The surface this nanobody covers is mostly helical, formed by two separate stretches of the target chain and their adjoining loops, with greasy side chains lying among charged ones. The target is a DUF7673 domain-containing protein from Caulobacter, possibly just one domain of it.

Target sequence: MCVIARDLNESDSAMPMDEETQIALSRLVALAMDDTGASKAAADFLLAWWNAGDLGGFDLTQLWLLDDLAAGDMIQVFAFVARNNVYPDVVMDRAEIEALVRRWRPDQALAD

Starting nanobody: EVQLVESGGGLVQAGGSLRLSCVASGITIEDSAMAWYRQPPGNERDWVATIFDDYPFYADSVKGRFTVSRDNAKNTLYLQMNSLEPEDTATYYCWDRYNKIWGQGTLVTVSS

This is the structural model for those sequences.
């Protein structure tokens, strides 16, 4: 298989996310707080990044629910995740993550 | 030094209105996703509203009653709260997502 990607053994330190990616993440978080199919897709993506084992993975066909801007934002953040072995609590506040869990996975929030 | 300072909280009867302010210093809020969170007594801090690129987003429980806005000339984020209910009782926090900074909070108490 020919993989055009970073060296998988490379580990970057937890460093500030660049401005364009911070903007993309900010739009995704805002979208995930809304109540549409696109909102569910954004939330599923972010929660899979946080804890796919307990909160579920991300179905790639959910990208079909996103307009071009939201899909581009998700691709931008996905590239960050591919390059940096960090969980979202490095670039999001814990309260933001917990709000998404309460909104989209209420049974998991209560199981804490 | 970067600082967010909320004000405008207080005691109000159900059905009343309050306007919260969050004044930023040391940063410019125009370029950030700015949000309001609230922490009811004995509960976790939860999302209320976000404004990004002048697009506002609201939690379902506050839609139609609350309005988030900002005044870039005053570097101030606002939350106009109308038709207040006892369940709106909480400490309200301003959040600057880009700079990862919280305000100190302002208490809103809605009496029945």
């Amino acid at each position: 298989m020919c993989v055009i990607a970073r060296d998988l053994n490379e580990s970057d330190s937890a460093m500030p996310m660049d401005e364009e990616t911070q903007i993309a993440l900010s739009r995704l978080v805002a979208l995930a707080m809304d109540d549409t199919g696109a909102s569910k897709a954004a939330a599923d993506f972010l929660l899979a990044w946080w804890n796919a084992g307990d909160l579920g993975g991300f179905d790639l066909t959910q990208l079909w629910l996103l307009d071009d801007l939201a899909a581009g934002d998700m691709i931008q953040v996905f590239a960050f995740v591919a390059r940096n072995n960090v969980y979202p609590d490095v670039v999001m506040d814990r309260a933001e993550i917990e709000a998404l869990v309460r909104r989209w996975r209420p049974d998991q929030a209560l199981a804490d | 030094e970067v600082q967010l300072v909320e004000s405008g909280g207080g005691l109000v009867q159900a059905g009343g209105s309050l306007r919260l302010s969050c004044v930023a210093s040391g940063i410019t809020i125009e370029d950030s996703a700015m949000a309001w969170y609230r922490q009811p007594p004995g509960n976790e801090r939860d999302w209320v509203a976000t404004i990004f690129d002048d697009y506002p987003f609201y939690a379902d429980s506050v839609k139609g009653r609350f309005t988030v806005s900002r005044d870039n000339a005053k570097n101030t984020l606002y939350l106009q709260m109308n038709s207040l209910e006892p369940e709106d009782t909480a400490t309200y926090y301003c959040w600057d997502r880009y700079n990862k900074i919280w305000g100190q909070g302002t208490l809103v108490t809605v009496s029945s």

Every structure and outcome here comes from computer prediction, with nothing measured at the bench. Residues are numbered sequentially along each chain, without an antibody numbering scheme, and all changes are in the nanobody.

## Variant 1: Y98L

We begin in CDR3 with Y98L, and predicted affinity is higher than for the starting design. The tyrosine rests against target E19, whereas leucine just grazes target Q22 and I23. The binder's F52 also picks up target S26. A smaller side chain may let the binder settle better, though such light contacts explain little. This becomes the current lead.

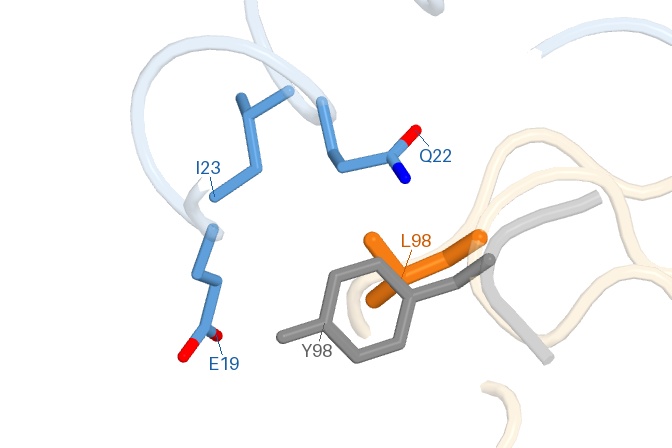
Y98L near target E19, Q22 and I23, with the old side chain in gray, the new one in orange and target residues in blue. These views use one predicted model apiece and draw its polar contacts as dashes; the text goes by what most predictions agree on, which may be fewer bonds.

## Variant 2: R97F and K100I

Two CDR3 changes, R97F and K100I, give much lower predicted affinity, and the complex cannot be modelled reliably. In the lead, R97 forms a salt bridge with target E96 and a hydrogen bond to the target's V91 backbone, while K100 hydrogen-bonds to target Q22. Neither replacement can make these bonds, but we cannot divide the blame from this pair alone.

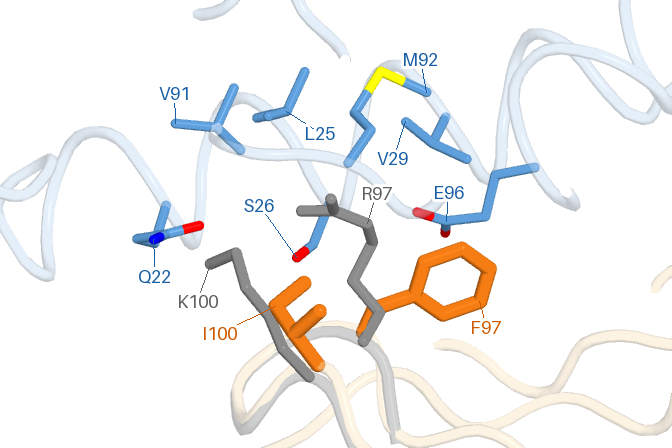
R97F and K100I laid onto the earlier pose, with target residues including Q22, V91 and E96.

## Variant 3: W95H

With W95H in CDR3, predicted affinity is far lower, and the binder's placement becomes uncertain. Tryptophan lies against target D93 and E96 and hydrogen-bonds to the latter. Histidine can also donate a hydrogen bond, but its smaller ring probably lacks the reach and surface. We keep W95.

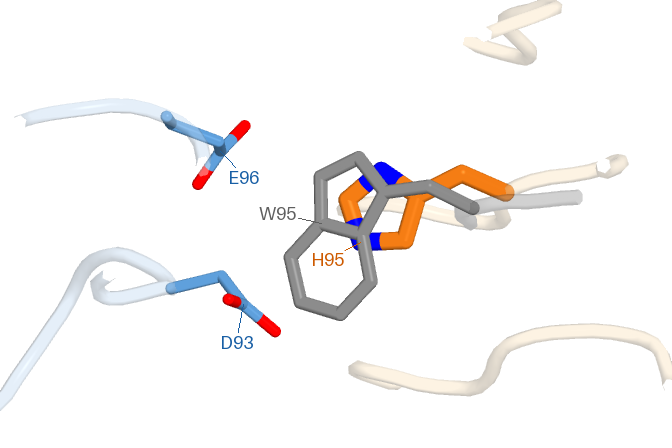
W95H beside target D93 and E96.

## Variant 4: D53E

Over in CDR2, D53E yields higher predicted affinity. Aspartate has no lasting contact with the target, while glutamate forms a salt bridge with target R27. The extra methylene appears to bring the same negative charge within reach. E53 joins L98 in the lead.

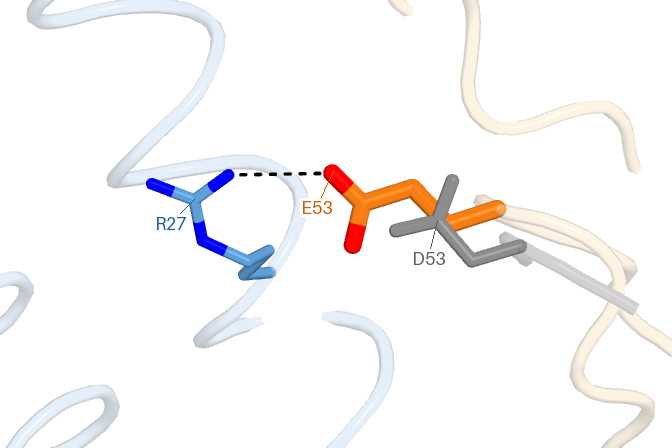
D53E beside target R27.

## Variant 5: E53Q

Predicted affinity is much lower for E53Q, with no trustworthy model of the complex. Glutamine is about as long as glutamate but neutral, so it cannot keep the salt bridge to target R27. Together with the aspartate result, this suggests that both charge and reach matter. E53 stays.

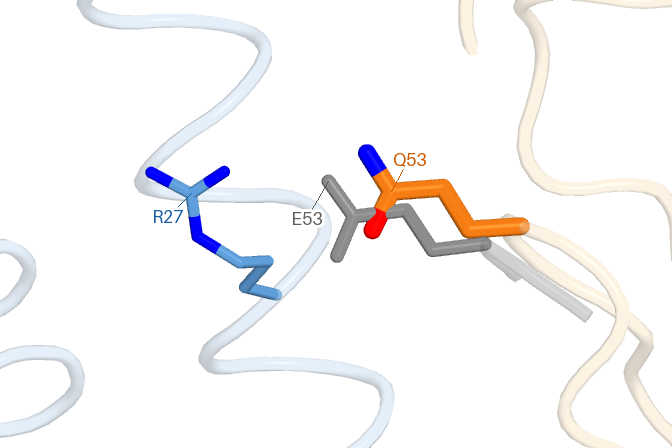
E53Q beside target R27.

## Variant 6: R97F

R97F on its own leaves predicted affinity far lower and the binding arrangement unresolved. The arginine lies along target L25 and S26, hydrogen-bonds to S26 and the V91 backbone, and pairs with target E96. Phenylalanine offers bulk without those polar links, which probably explains why this change alone is so costly.

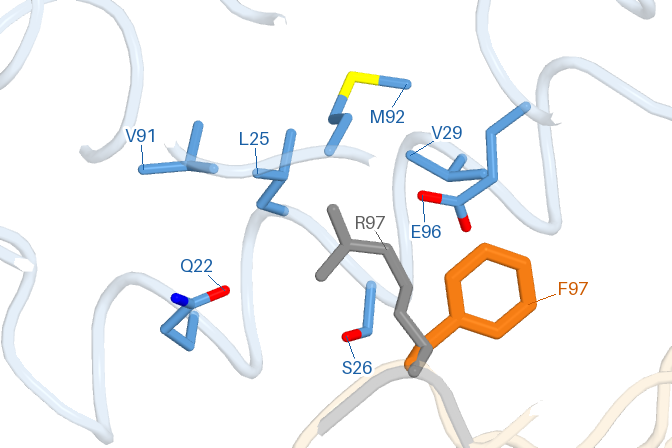
R97F laid onto the earlier pose, with target residues including L25, S26, V91 and E96.

## Variant 7: T50S and E53Y

When we combine T50S and E53Y in CDR2, predicted affinity is much lower, and no dependable pose emerges. T50 has no regular target partner, whereas E53 has its salt bridge to target R27. Losing that charge is the likelier cause, as glutamine suggests, though serine may contribute. Neither change is kept.

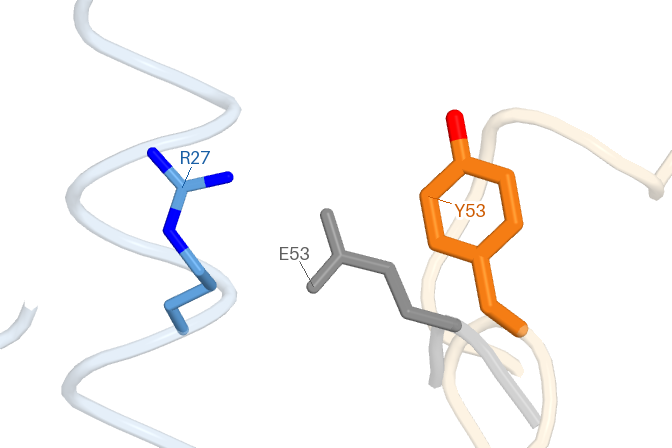
E53Y laid onto the earlier pose, beside target R27.

## Variant 8: R97E and N99L

The CDR3 pair R97E and N99L has far lower predicted affinity, and the modelled placement is unreliable. N99 has no persistent target contact to lose. Reversing the charge at binder position 97, however, would put an acid near target E96, trading attraction for repulsion. That is a plausible cause, although N99L is never tested separately. The lead is unchanged.

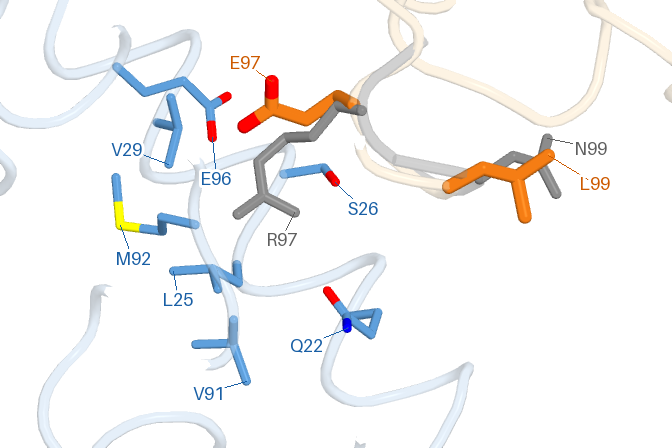
R97E and N99L laid onto the earlier pose, with target residues including S26, V91 and E96.

## Variant 9: K100W

For K100W, also in CDR3, predicted affinity is higher. Lysine touches target M15 and V91 and hydrogen-bonds to the V91 backbone. Tryptophan gives up that bond but spreads across target V90, V91, M92 and D93, while the binder's E53 nestles against target R27. A broad ring seems to suit this largely nonpolar patch, and we carry W100 forward.

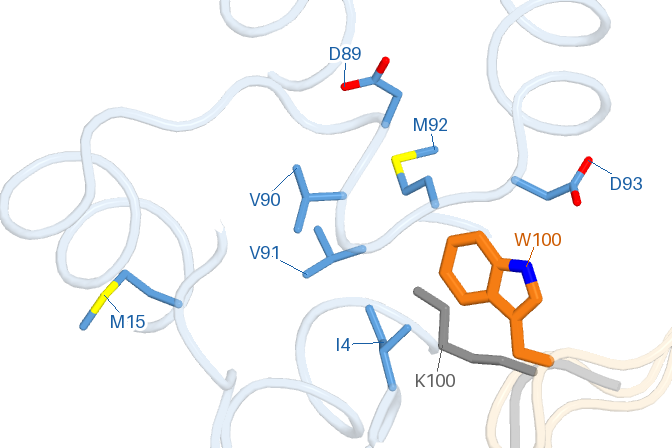
K100W with target residues including M15, V90, V91, M92 and D93.

## Variant 10: W100R

At the same position, W100R brings lower predicted affinity. Arginine hydrogen-bonds to the target backbone at V90 and M92, but of the surface tryptophan covers, it rests only on V91. As with lysine, backbone bonds apparently do not make up for the ring's coverage. W100 remains.

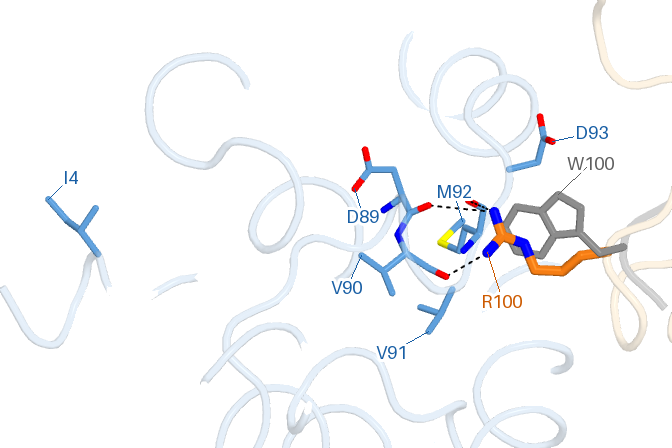
W100R with target residues including V90, V91, M92 and D93.

## Variant 11: F52Y and F57Y

F52Y and F57Y each add a hydroxyl in CDR2, and predicted affinity is much lower. The binder's Y57 keeps target A30 and D34, but its ring at 52 shifts from target S26 and R27 to R27 and A30. Binder E53 loses target R27 and binder L98 loses target Q22, although framework E44 gains a salt bridge to target R102. The hydroxyls may displace the loop, though we cannot say which matters more. Both are dropped.

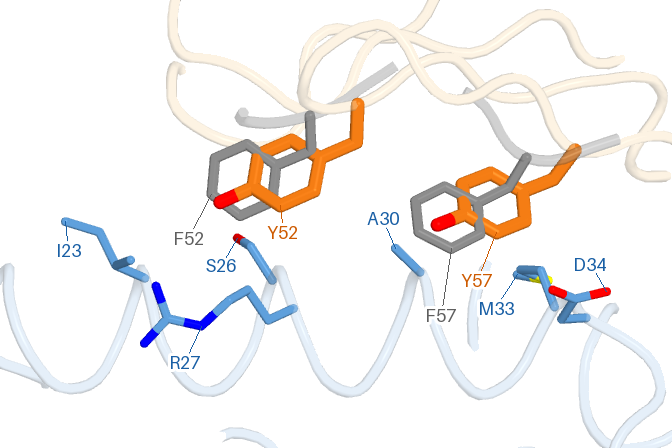
F52Y and F57Y with target residues including S26, R27, A30 and D34.

## Variant 12: W95I

Back in CDR3, W95I gives far lower predicted affinity, with the binder's position left in doubt. Isoleucine can offer neither a flat face to target D93 and E96 nor a hydrogen bond to E96. Taken with histidine, this suggests that the site favors tryptophan's combination of size and a hydrogen-bond donor, so it stays.

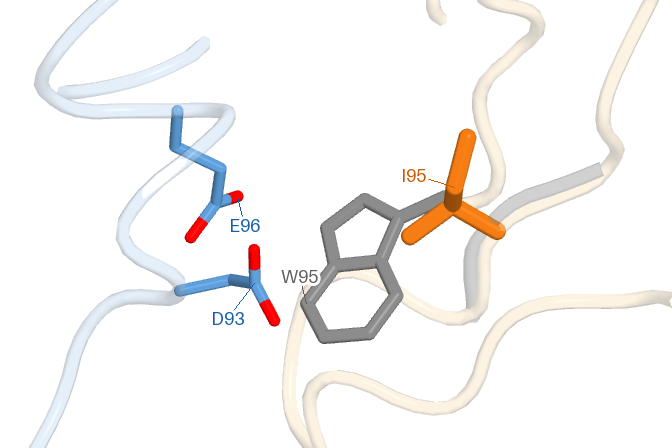
W95I laid onto the earlier pose, beside target D93 and E96.

## Variant 13: T50L and F57I

Predicted affinity is higher with T50L and F57I together in CDR2. Threonine only brushes target A30, while leucine sits against it. Isoleucine keeps the phenylalanine's partners, target A30 and D34, and the binder's W100 gains target R6. Fuller nonpolar contact around A30 may help, but neither change is isolated. Both enter the lead.

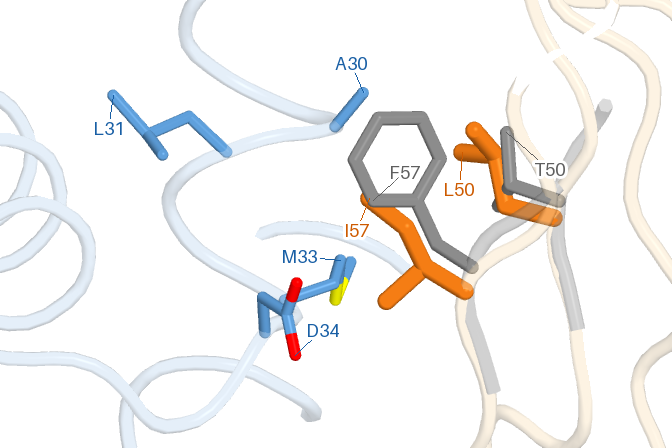
T50L and F57I with target A30, L31, M33 and D34.

## Variant 14: L98V

Shortening a CDR3 side chain with L98V makes predicted affinity much lower. Leucine leans on target Q22, and valine meets I23 instead. The binder's Y55 gains a hydrogen bond to target D34, but framework R45 loses its backbone hydrogen bond to target R102, and binder D46 no longer nestles against that arginine. These distant effects suggest that the whole binder shifts. We keep leucine.

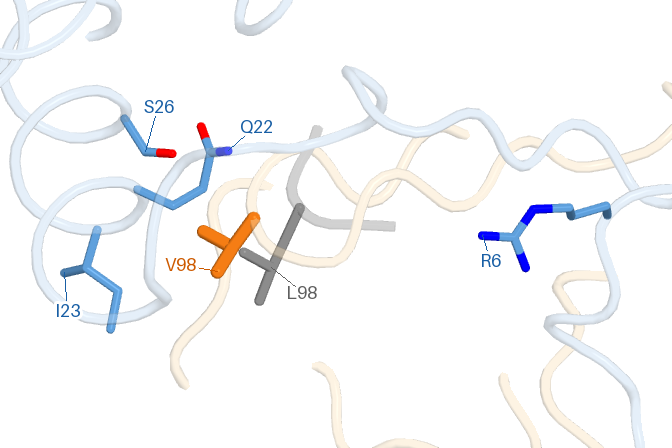
L98V with target R6, Q22, I23 and S26.

## Variant 15: D31N and P56T

D31N in CDR1 and P56T in CDR2 produce higher predicted affinity. Neither position holds a contact with the target, before or after. Elsewhere, binder L50 gains target M33, and binder Y55 gains target R27 and A30. Binder I57, R97 and W100 lose close packing with target A30, E96 and V90, respectively. Removing proline might let CDR2 reseat, but the contacts do not establish a cause. Both changes are retained.

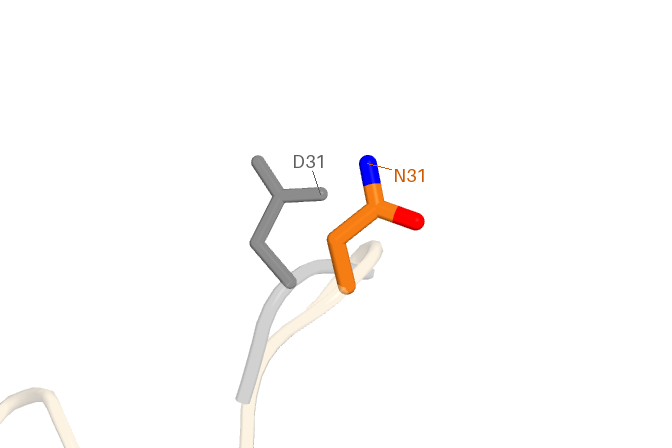
D31N, with no target residue close enough to be drawn.

## Variant 16: L50F and F52S

With L50F and F52S in CDR2, predicted affinity is far lower. The binder's F50 reaches target V29 and keeps A30 but loses M33. Serine gives up F52's hold on target S26 and R27, and binder E53 loses its salt bridge to R27, while binder L98 gains target I23. F52 may help hold that bridge in place, though either change could be responsible. The lead stands.

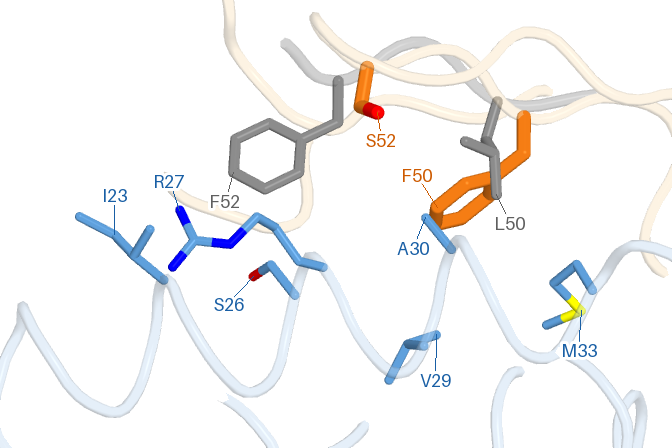
L50F and F52S with target residues including S26, R27, V29, A30 and M33.

## What this target wants

The best design overall is variant 15, carrying D31N, T50L, D53E, P56T, F57I, Y98L and K100W. Its predicted affinity is far higher than the starting design's, and its interface is modelled with confidence.

Final nanobody: EVQLVESGGGLVQAGGSLRLSCVASGITIENSAMAWYRQPPGNERDWVALIFEDYTIYADSVKGRFTVSRDNAKNTLYLQMNSLEPEDTATYYCWDRLNWIWGQGTLVTVSS

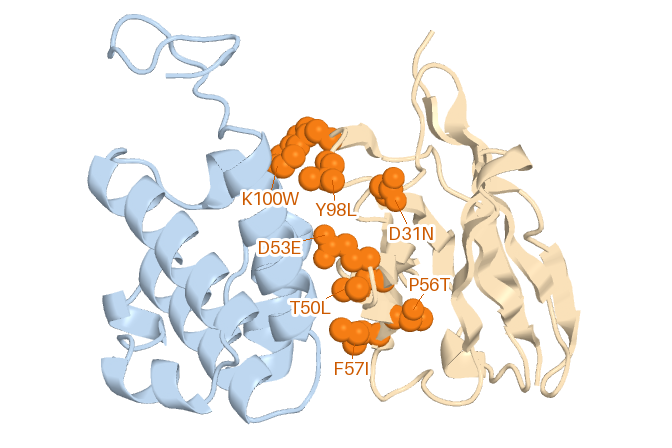
The whole final complex, with the target in pale blue, the binder in pale orange and side chains that differ from the start as orange spheres.

In CDR3, the predictions favor tryptophan at 95 and arginine at 97, both engaging target E96. They prefer leucine at 98 near target Q22, and tryptophan at 100 across target V91, M92 and D93.

In CDR2, they favor glutamate at 53 for target R27, with F52 alongside. L50 and I57 lie against the target's A30 to D34 stretch, joined by Y55. L50 with I57, and N31 with T56, are supported only as pairs. Framework Y37, R45, D46, W47 and W102 also meet the target, but are never varied.

The predictions argue against smaller side chains at binder position 95, losing the charge at 53 or 97, valine at 98, and lysine or arginine at 100. They also disfavor both tested pairs that replace F52, each of which breaks the salt bridge to target R27.